An arginine on one of the target's helices presents a positive charge beside a site lined with tryptophans, asparagines and a leucine-bearing loop. The target is a sunflower (Helianthus annuus) protein annotated as glutathione S-transferase T3-like, possibly just one domain of it, and the binder is a 116-residue nanobody. All structures and binding effects here are model predictions, so experiments might show something different.

The target sequence is: MTSAKWTKVQEEALAKAWVHCSTNKKKGNQQNRDSFWRKILDHFNATVGGSNRTVHQVRSKWNPILTKINFFNGLYQQADRTRGSECKDLDVMKVALKEFKERFPNGFQHVEAWEVVRKHDKWAQVPLLGEEGEGSA

The starting nanobody is: QVQLVESGGGLVQPGGRLRLSCAASGFPDFILVMQWYRQSPGTERELVAAIKMLSFKTDYGDSVKGRFTISRDNAKTTVYLEMNSLKPEDTATYYCSAADHFEKYWGRGTQVTVSS

Computed backbone of the complex, before any changes:
């Protein structure tokens, strides 16, 4: 039996799992898509206390969320770069949410997961491809 | 269907400018990094510029620092290479690449010719 609905807590747990697995890949290991997503599922289950979710369900849920997070993050960073000196973080958030809603009328619905991705930037510390920490030298 | 489509190449005089674009579509996983490479006949493919897709952090090959700028569209998976102060040595086929956690994908390339 699988849950028909994903909660915000579960989405946050997916974000944590993805960030963890993205920054802890083992060099020289058999790195394939199935192994990576199994590790994400294992981490997710440890965080939420178990689930009936499959690897496919976790991947199918997370990938569209991450695409929307990427788009929103771009809007947020643009608003942040152009803010006035008295503009607060909440004002930056309001601009980004408004611009997101202009493209996606249902609005941005993944703030908790986005906070995880932006706050835990271990995946963002991956070197540029020419200086990769994970690749063969 | 995974696609990387470069555009904006052409013939330009030394000191000129060009703007390359690379549009990515059909990727099954999140793209972490997009890059520009170049290759002249008889040489190895050389990294020109790279951008991390979420952090917007960039890096450049030594020969193009200060002259080339990589950037990305905020909304689309599209990256740009603004090339200024072009030199005959910049003549090459320019390739876009995109990498997720598992694979690196390549575009077909666009020719840039800087002729004196």
């Amino acid at each position: 039996m699988t849950s028909a609905k994903w909660t915000k807590v579960q989405e946050e747990a997916l974000a944590k799992a993805w960030v963890h697995c993205s920054t802890n890949k083992k060099k020289g290991n058999q790195q394939n898509r199935d192994s990576f997503w199994r590790k994400i599922l294992d981490h997710f289950n440890a965080t939420v206390g178990g689930s009936n979710r499959t690897v496919h369900q976790v991947r199918s849920k997370w990938n569209p969320i991450l695409t929307k997070i990427n788009f929103f993050n771009g809007l947020y960073q643009q608003a942040d770069r152009t803010r006035g000196s008295e503009c607060k973080d909440l004002d930056v958030m309001k601009v980004a949410l408004k611009e997101f809603k202009e493209r996606f009328p249902n609005g941005f619905q993944h703030v908790e997961a986005w906070e995880v991705v932006r706050k835990h930037d271990k995946w963002a510390q991956v070197p540029l491809l020419g200086e990769e920490g994970e690749g063969s030298a | 269907q995974v696609q990387l489509v470069e555009s904006g190449g052409g013939l330009v005089q030394p000191g000129g400018r060009l703007r390359l674009s690379c549009a990515a579509s059909g990727f099954p996983d999140f793209i972490l990094v997009m890059q520009w490479y170049r290759q002249s006949p008889g040489t190895e493919r050389e990294l020109v510029a790279a951008i991390k897709m979420l952090s917007f952090k960039t890096d450049y090959g030594d020969s193009v620092k200060g002259r080339f700028t990589i950037s990305r569209d905020n909304a689309k998976t599209t990256v740009y290479l603004e090339m200024n102060s072009l030199k005959p040595e910049d003549t090459a086929t320019y390739y876009c690449s995109a990498a997720d956690h598992f694979e690196k994908y390549w575009g077909r390339g666009t020719q840039v010719t800087v002729s004196s």

Residues are numbered sequentially along each chain, not by an antibody scheme. Every mutation is in the binder, and each mutant is built on and compared with the current lead, which at first is the starting nanobody.

## Mutant 1: L32G

Does the L32G mutant bind the target more tightly than the current lead does? No, it is predicted to bind about as tightly, so the lead stays.

L32, in CDR1, lies against the target's W18 and W123. Glycine has no side chain and keeps only a glancing contact with W123, but the binder's F30 and H101 now pack on that tryptophan. These neighbours may make up for the missing leucine.

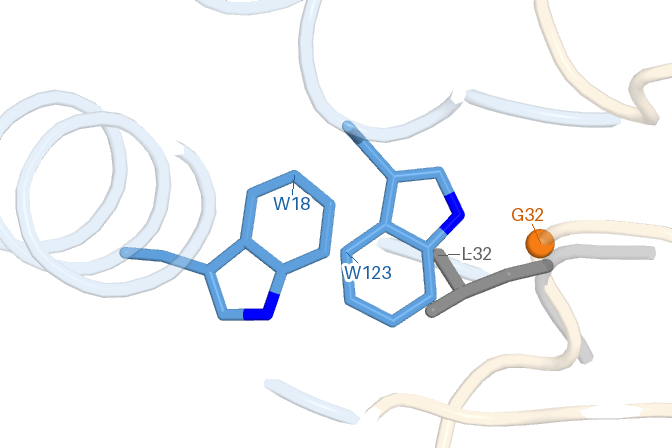
L32G is shown near the target's W18 and W123, with the old side chain gray, the new residue orange and the target's residues blue. These views use one predicted model apiece and draw its polar contacts as dashes; the text counts only contacts that most of the models share.

## Mutant 2: H101F/F102Y

What happens to binding when the binder carries H101F/F102Y? It probably deteriorates sharply, and the pair is dropped.

In the lead's CDR3, H101 hydrogen-bonds to the target's S22, makes a backbone hydrogen bond to K25, and packs on both and on F36. The binder's F102 rests on the target's N32, R33 and F36. The mutant cannot be placed on the target with confidence, so its contacts are unknown. Phenylalanine lacks histidine's hydrogen-bonding nitrogens and tyrosine needs room for a hydroxyl, so either mutation could be responsible.

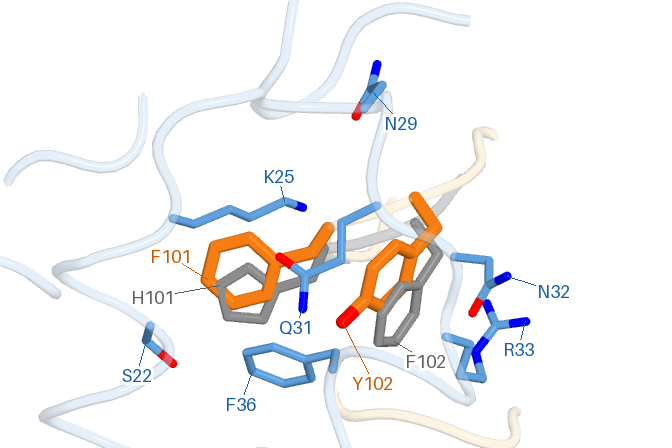
H101F/F102Y is shown with the target's S22, K25, N32, R33 and F36.

## Mutant 3: P28L/H101M

Is there any binding penalty from P28L/H101M? Yes, the prediction is a penalty, and the lead is unchanged.

P28, in CDR1, only grazes the target's R33, R59 and N63, whereas L28 makes a backbone hydrogen bond to N63. M101 keeps histidine's packing on the target's S22, K25 and F36 but loses its hydrogen bonds.

The binder also shifts. Its D29, M53 and D100 gain polar contacts, while its L32 leaves the target's W18 and its R72 stops bonding to the target's N70. Losing histidine's polar ring is a plausible cost, though the second mutation and the shift cloud that reading.

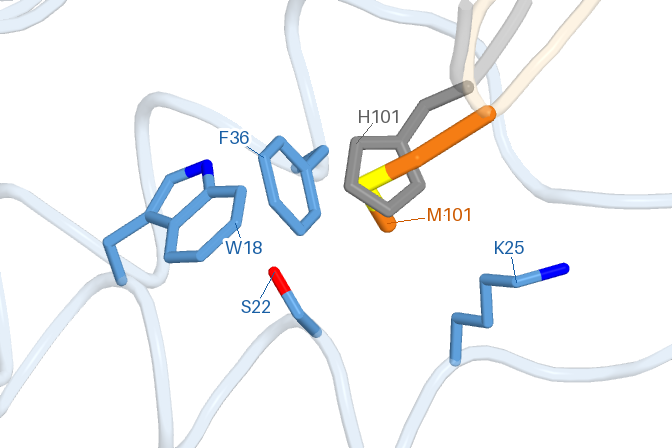
H101M is shown with the target's W18, S22, K25 and F36.

## Mutant 4: D29I/L54W

Would D29I/L54W hurt the binder's grip on the target? No, modelled binding holds steady, which leaves the lead in place.

D29, in CDR1, forms salt bridges with the target's R33 and R59, and isoleucine trades them for packing on R33 and F36. L54, in CDR2, sits against the target's N70, V117 and W123. Tryptophan spreads further, adding I69, R118 and A124, and packs on N73 where leucine made a backbone hydrogen bond.

The binder shifts, its E103 picks up a salt bridge to the target's R33, and its H101 loses the bond to the target's S22. Gains and losses may simply cancel, so neither mutation can be assumed neutral alone.

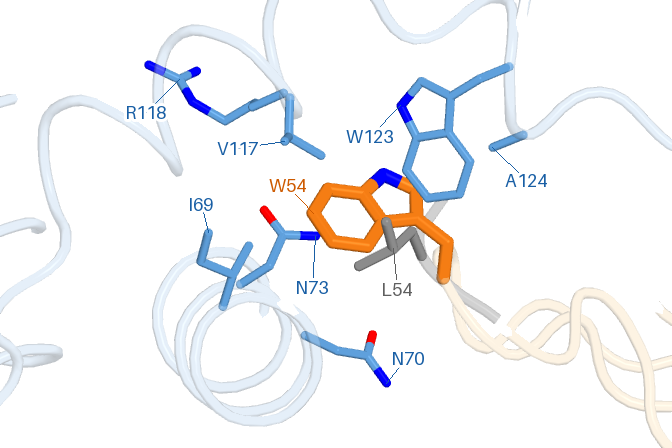
L54W is shown with the target's I69, N70, N73, V117, R118, W123 and A124.

## Mutant 5: P28A/L54F

Does P28A/L54F strengthen or weaken the complex? It is predicted to strengthen it, and this mutant becomes the current lead.

A28 makes a backbone hydrogen bond to the target's N63, as L28 did, plausibly because replacing proline frees a backbone NH. F54 retains leucine's contacts with the target's N70, V117 and W123 and its backbone bond to N73, and adds packing on N73. A flat ring seems suited to this mix of amide and nonpolar surfaces.

Elsewhere, the binder's D29 bonds to the target's W37, F30 reaches W123, and L32 moves from W18 to V126, while the binder's R72 loses its bond to N70. This comparison alone cannot divide the credit between the two mutations.

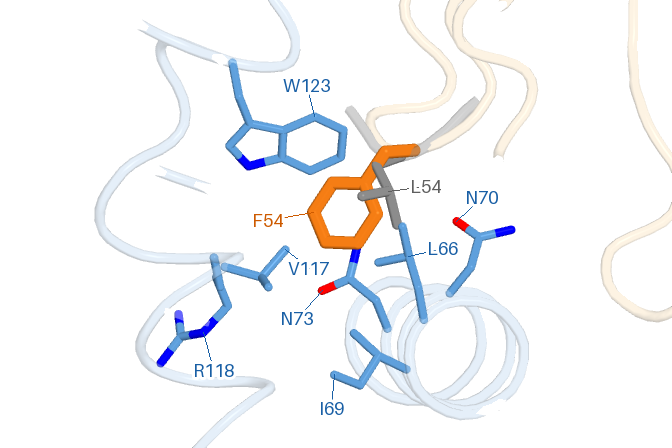
L54F is shown with the target's L66, I69, N70, N73, V117, R118 and W123.

## Mutant 6: S55T/D59T

Does the S55T/D59T mutant bind more tightly than the current lead? No, its computed binding is much the same, and neither mutation is kept.

Both positions are in CDR2. S55 just brushes the target's Q77, and threonine adds only a faint contact with A124. D59 packs on L128 and L129 in the target's loop, while T59 holds only L128. The binder's V33, Q35 and L47 also lose contacts with that loop, which suggests some slack in this part of the interface.

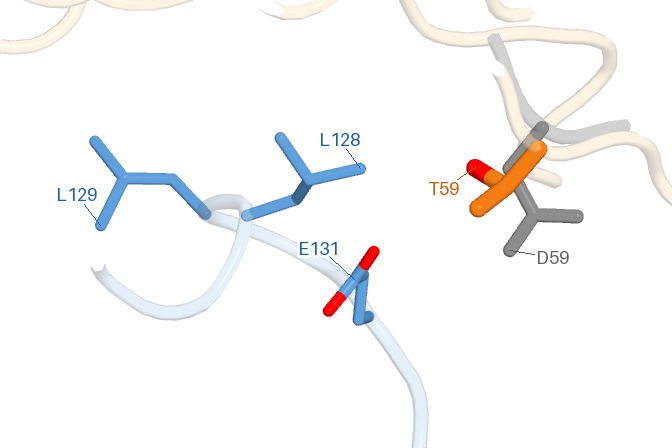
D59T is shown with the target's L128, L129 and E131.

## Mutant 7: S55T

What happens to binding with S55T alone? It probably stays level, so the lead stands.

T55 again only skims the target's Q77 and A124, and the binder's D59 slips off the target's L129. The added methyl group appears to find nothing substantial to pack against. Since the previous pair is also level, D59T seems to matter little.

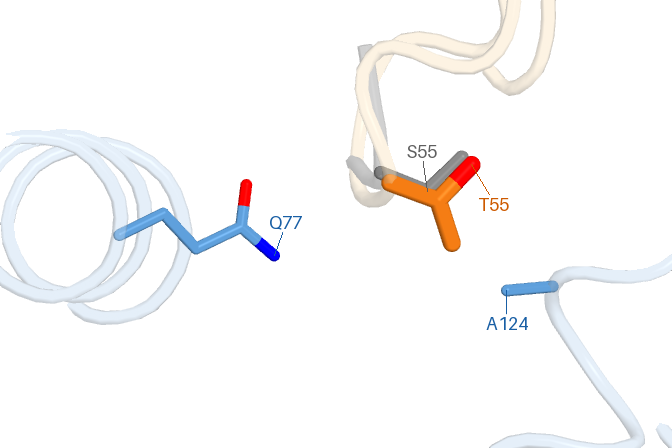
S55T is shown with the target's Q77 and A124.

## Mutant 8: F54L

Is there any binding penalty from F54L? Yes, a large one is predicted, and F54 stays.

Leucine keeps the backbone bond to the target's N73, still meets N70 and V117, and touches W18, but it gives up the ring's packing on N73 and W123. The binder's F30 also leaves W123, and its D29 and Q35 lose hydrogen bonds, although a few contacts form elsewhere.

Because A28 remains, this reversal isolates position 54. Phenylalanine matters in this lead, perhaps because its ring both covers the patch and steadies the neighbouring contacts.

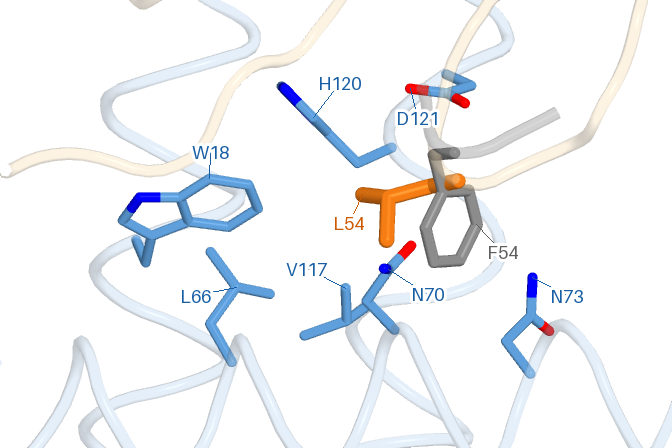
F54L is shown with the target's W18, L66, N70, N73 and V117.

## Mutant 9: F54L/S55Y

Would F54L/S55Y hurt the binder's grip? Yes, it is expected to weaken binding, and the pair is set aside.

L54 contacts the target's N70 and W123 but lacks phenylalanine's packing on N73 and V117. Y55 reaches far beyond serine, hydrogen-bonding to the backbone of the target's V117, R118 and H120 and packing on R118 and W123. Meanwhile the binder's F30 leaves W123, and its E103 loses a salt bridge to the target's R33.

The setback is smaller than with F54L alone, so tyrosine may partly compensate for the missing ring next door.

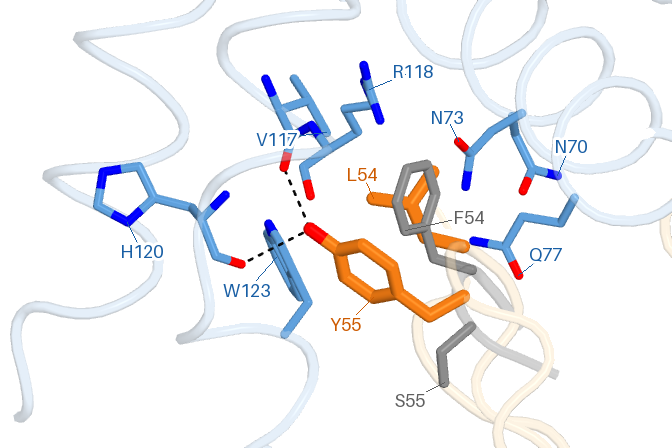
F54L/S55Y is shown with the target's N70, N73, V117, R118, H120 and W123.

## Mutant 10: D29A

Does D29A strengthen or weaken the complex? In the model it weakens it, so aspartate is retained.

In the lead, D29 forms a salt bridge with the target's R33 and a hydrogen bond with W37. Alanine is short and uncharged and makes no lasting contact, so the loss likely reflects those missing interactions. The earlier I29 also lacks a charge, but it offers packing of its own and comes with W54.

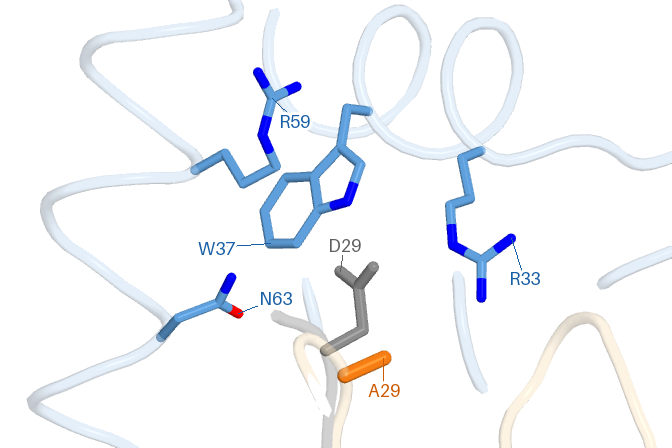
D29A is shown with the target's R33, W37, R59 and N63.

## Mutant 11: D29K

Does the D29K mutant bind more tightly than the current lead? No, it is predicted to bind far less tightly and is discarded.

Lysine forfeits aspartate's salt bridge and hydrogen bond and puts a positive charge close to the target's R33. Some contacts form elsewhere, but the binder's F54, F56 and N74 lose packing on the target's N70, G74 and F71, respectively. Repulsion on top of lost attraction would explain why lysine fares worse than alanine.

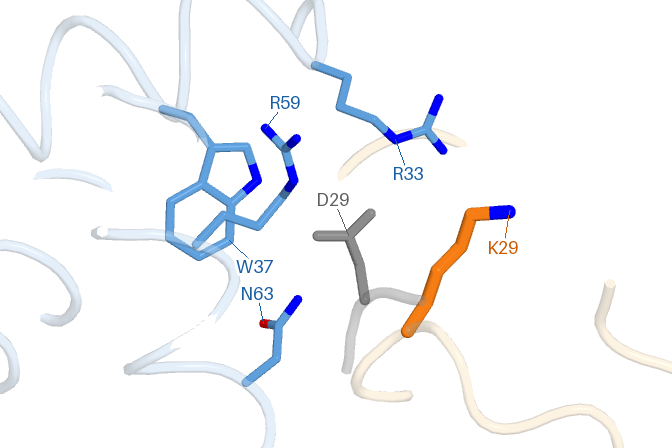
D29K is shown with the target's R33, W37, R59 and N63.

## Mutant 12: L32F/F54I

What happens to binding when the binder carries L32F/F54I? It probably falls steeply, and the lead is unchanged.

F32 keeps leucine's contact with the target's V126 but exchanges W123 for W18. I54 preserves the backbone bond to the target's N73 and loses all of the ring's packing on N70, N73, V117 and W123. The binder's R72 and N74 gain hydrogen bonds, while its E103 loses the salt bridge.

Given the F54L result, removing the ring is the likely main cost, though F32 may contribute.

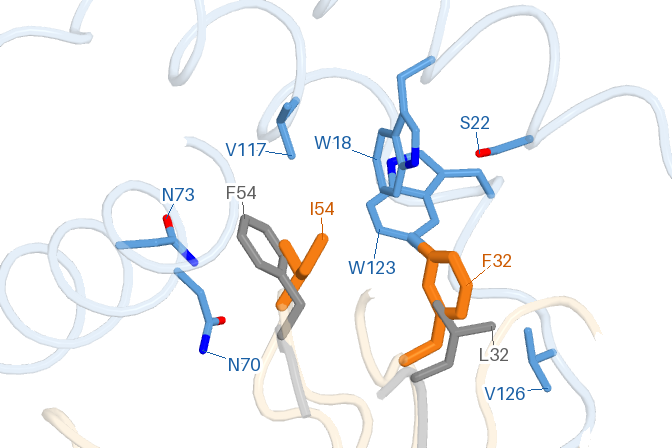
L32F/F54I is shown with the target's W18, N70, N73, V117, W123 and V126.

## Mutant 13: Y105T

Is there any binding penalty from Y105T? None is predicted, and no bonus either, so the lead stays.

Y105, at the end of CDR3, makes only marginal contact with the target's R33, and the shorter threonine has no stable contact at all. The tyrosine ring apparently contributes little in this lead.

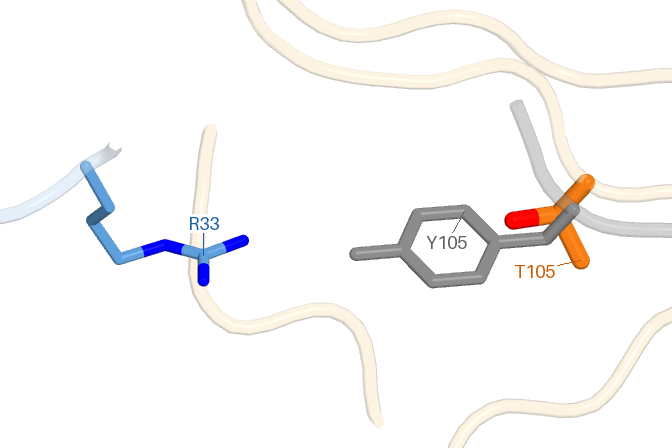
Y105T is shown with the target's R33.

## Mutant 14: Y105H

Would Y105H hurt the binder's grip? No, predicted binding holds steady, and the mutation is not adopted.

Histidine offers a smaller polar ring, but it loses tyrosine's light touch on the target's R33 and finds no other partner. Together with Y105T, this suggests a tolerant position at the rim of the interface.

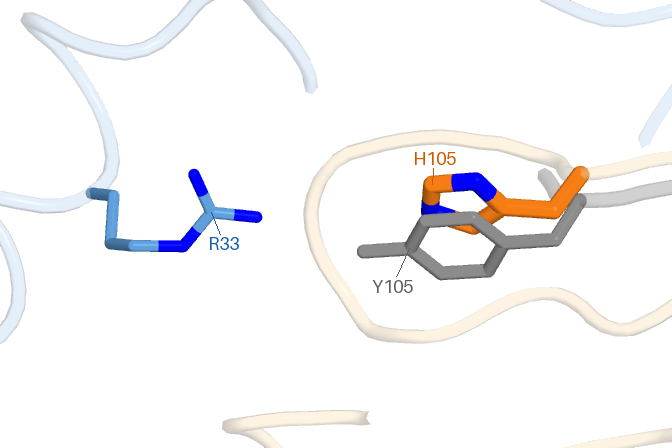
Y105H is shown with the target's R33.

## Mutant 15: S55G

Does S55G strengthen or weaken the complex? The model has it strengthening the complex, and this mutant becomes the current lead.

Serine only grazes the target's Q77, and glycine is just lightly in touch with N70, N73 and Q77. The binder's K57 gains packing on the target's L128, while F54 loses its backbone bond to N73.

These contacts do not readily explain the gain. Glycine allows backbone angles that serine and threonine disfavor, and it may let CDR2 settle more comfortably.

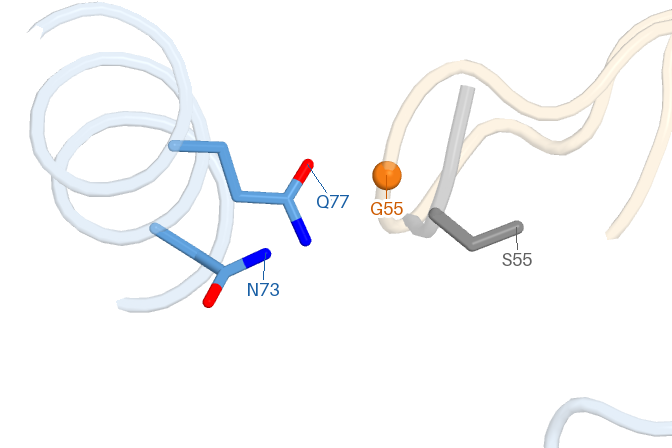
S55G is shown with the target's N73 and Q77.

## What the target wants

The best design overall carries P28A/L54F/S55G. It is predicted to bind far better than the starting nanobody, with a confidently modelled interface.

Its sequence is: QVQLVESGGGLVQPGGRLRLSCAASGFADFILVMQWYRQSPGTERELVAAIKMFGFKTDYGDSVKGRFTISRDNAKTTVYLEMNSLKPEDTATYYCSAADHFEKYWGRGTQVTVSS

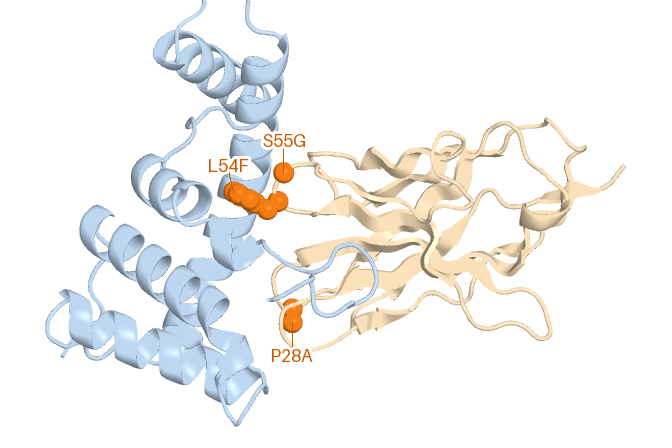
The whole final complex is shown with the target pale blue, the binder pale orange and the side chains that differ from the start as orange spheres.

The predictions favor an aromatic ring at binder position 54, covering the target's N70, N73, V117, R118 and W123. Phenylalanine has the clearest support, and glycine beside it at 55 helps. They also favor aspartate at binder position 29, facing the target's R33, R59 and W37. In the final model, the binder's D100 and E103 add more negative charge around R33.

In CDR3, the predictions favor keeping H101 against the target's S22 and K25, and F102 against N32, R33 and F36, although neither is tested alone. Alanine at binder position 28 allows a backbone bond to the target's N63, but its separate benefit is unproven. Binder position 105 tolerates smaller side chains, as does 32 in the starting design, and 59 accepts threonine.

The changes the predictions disfavor are leucine or isoleucine in place of the ring at 54, the tested replacements of H101 with their accompanying mutations, and alanine or, especially, a positive charge at 29.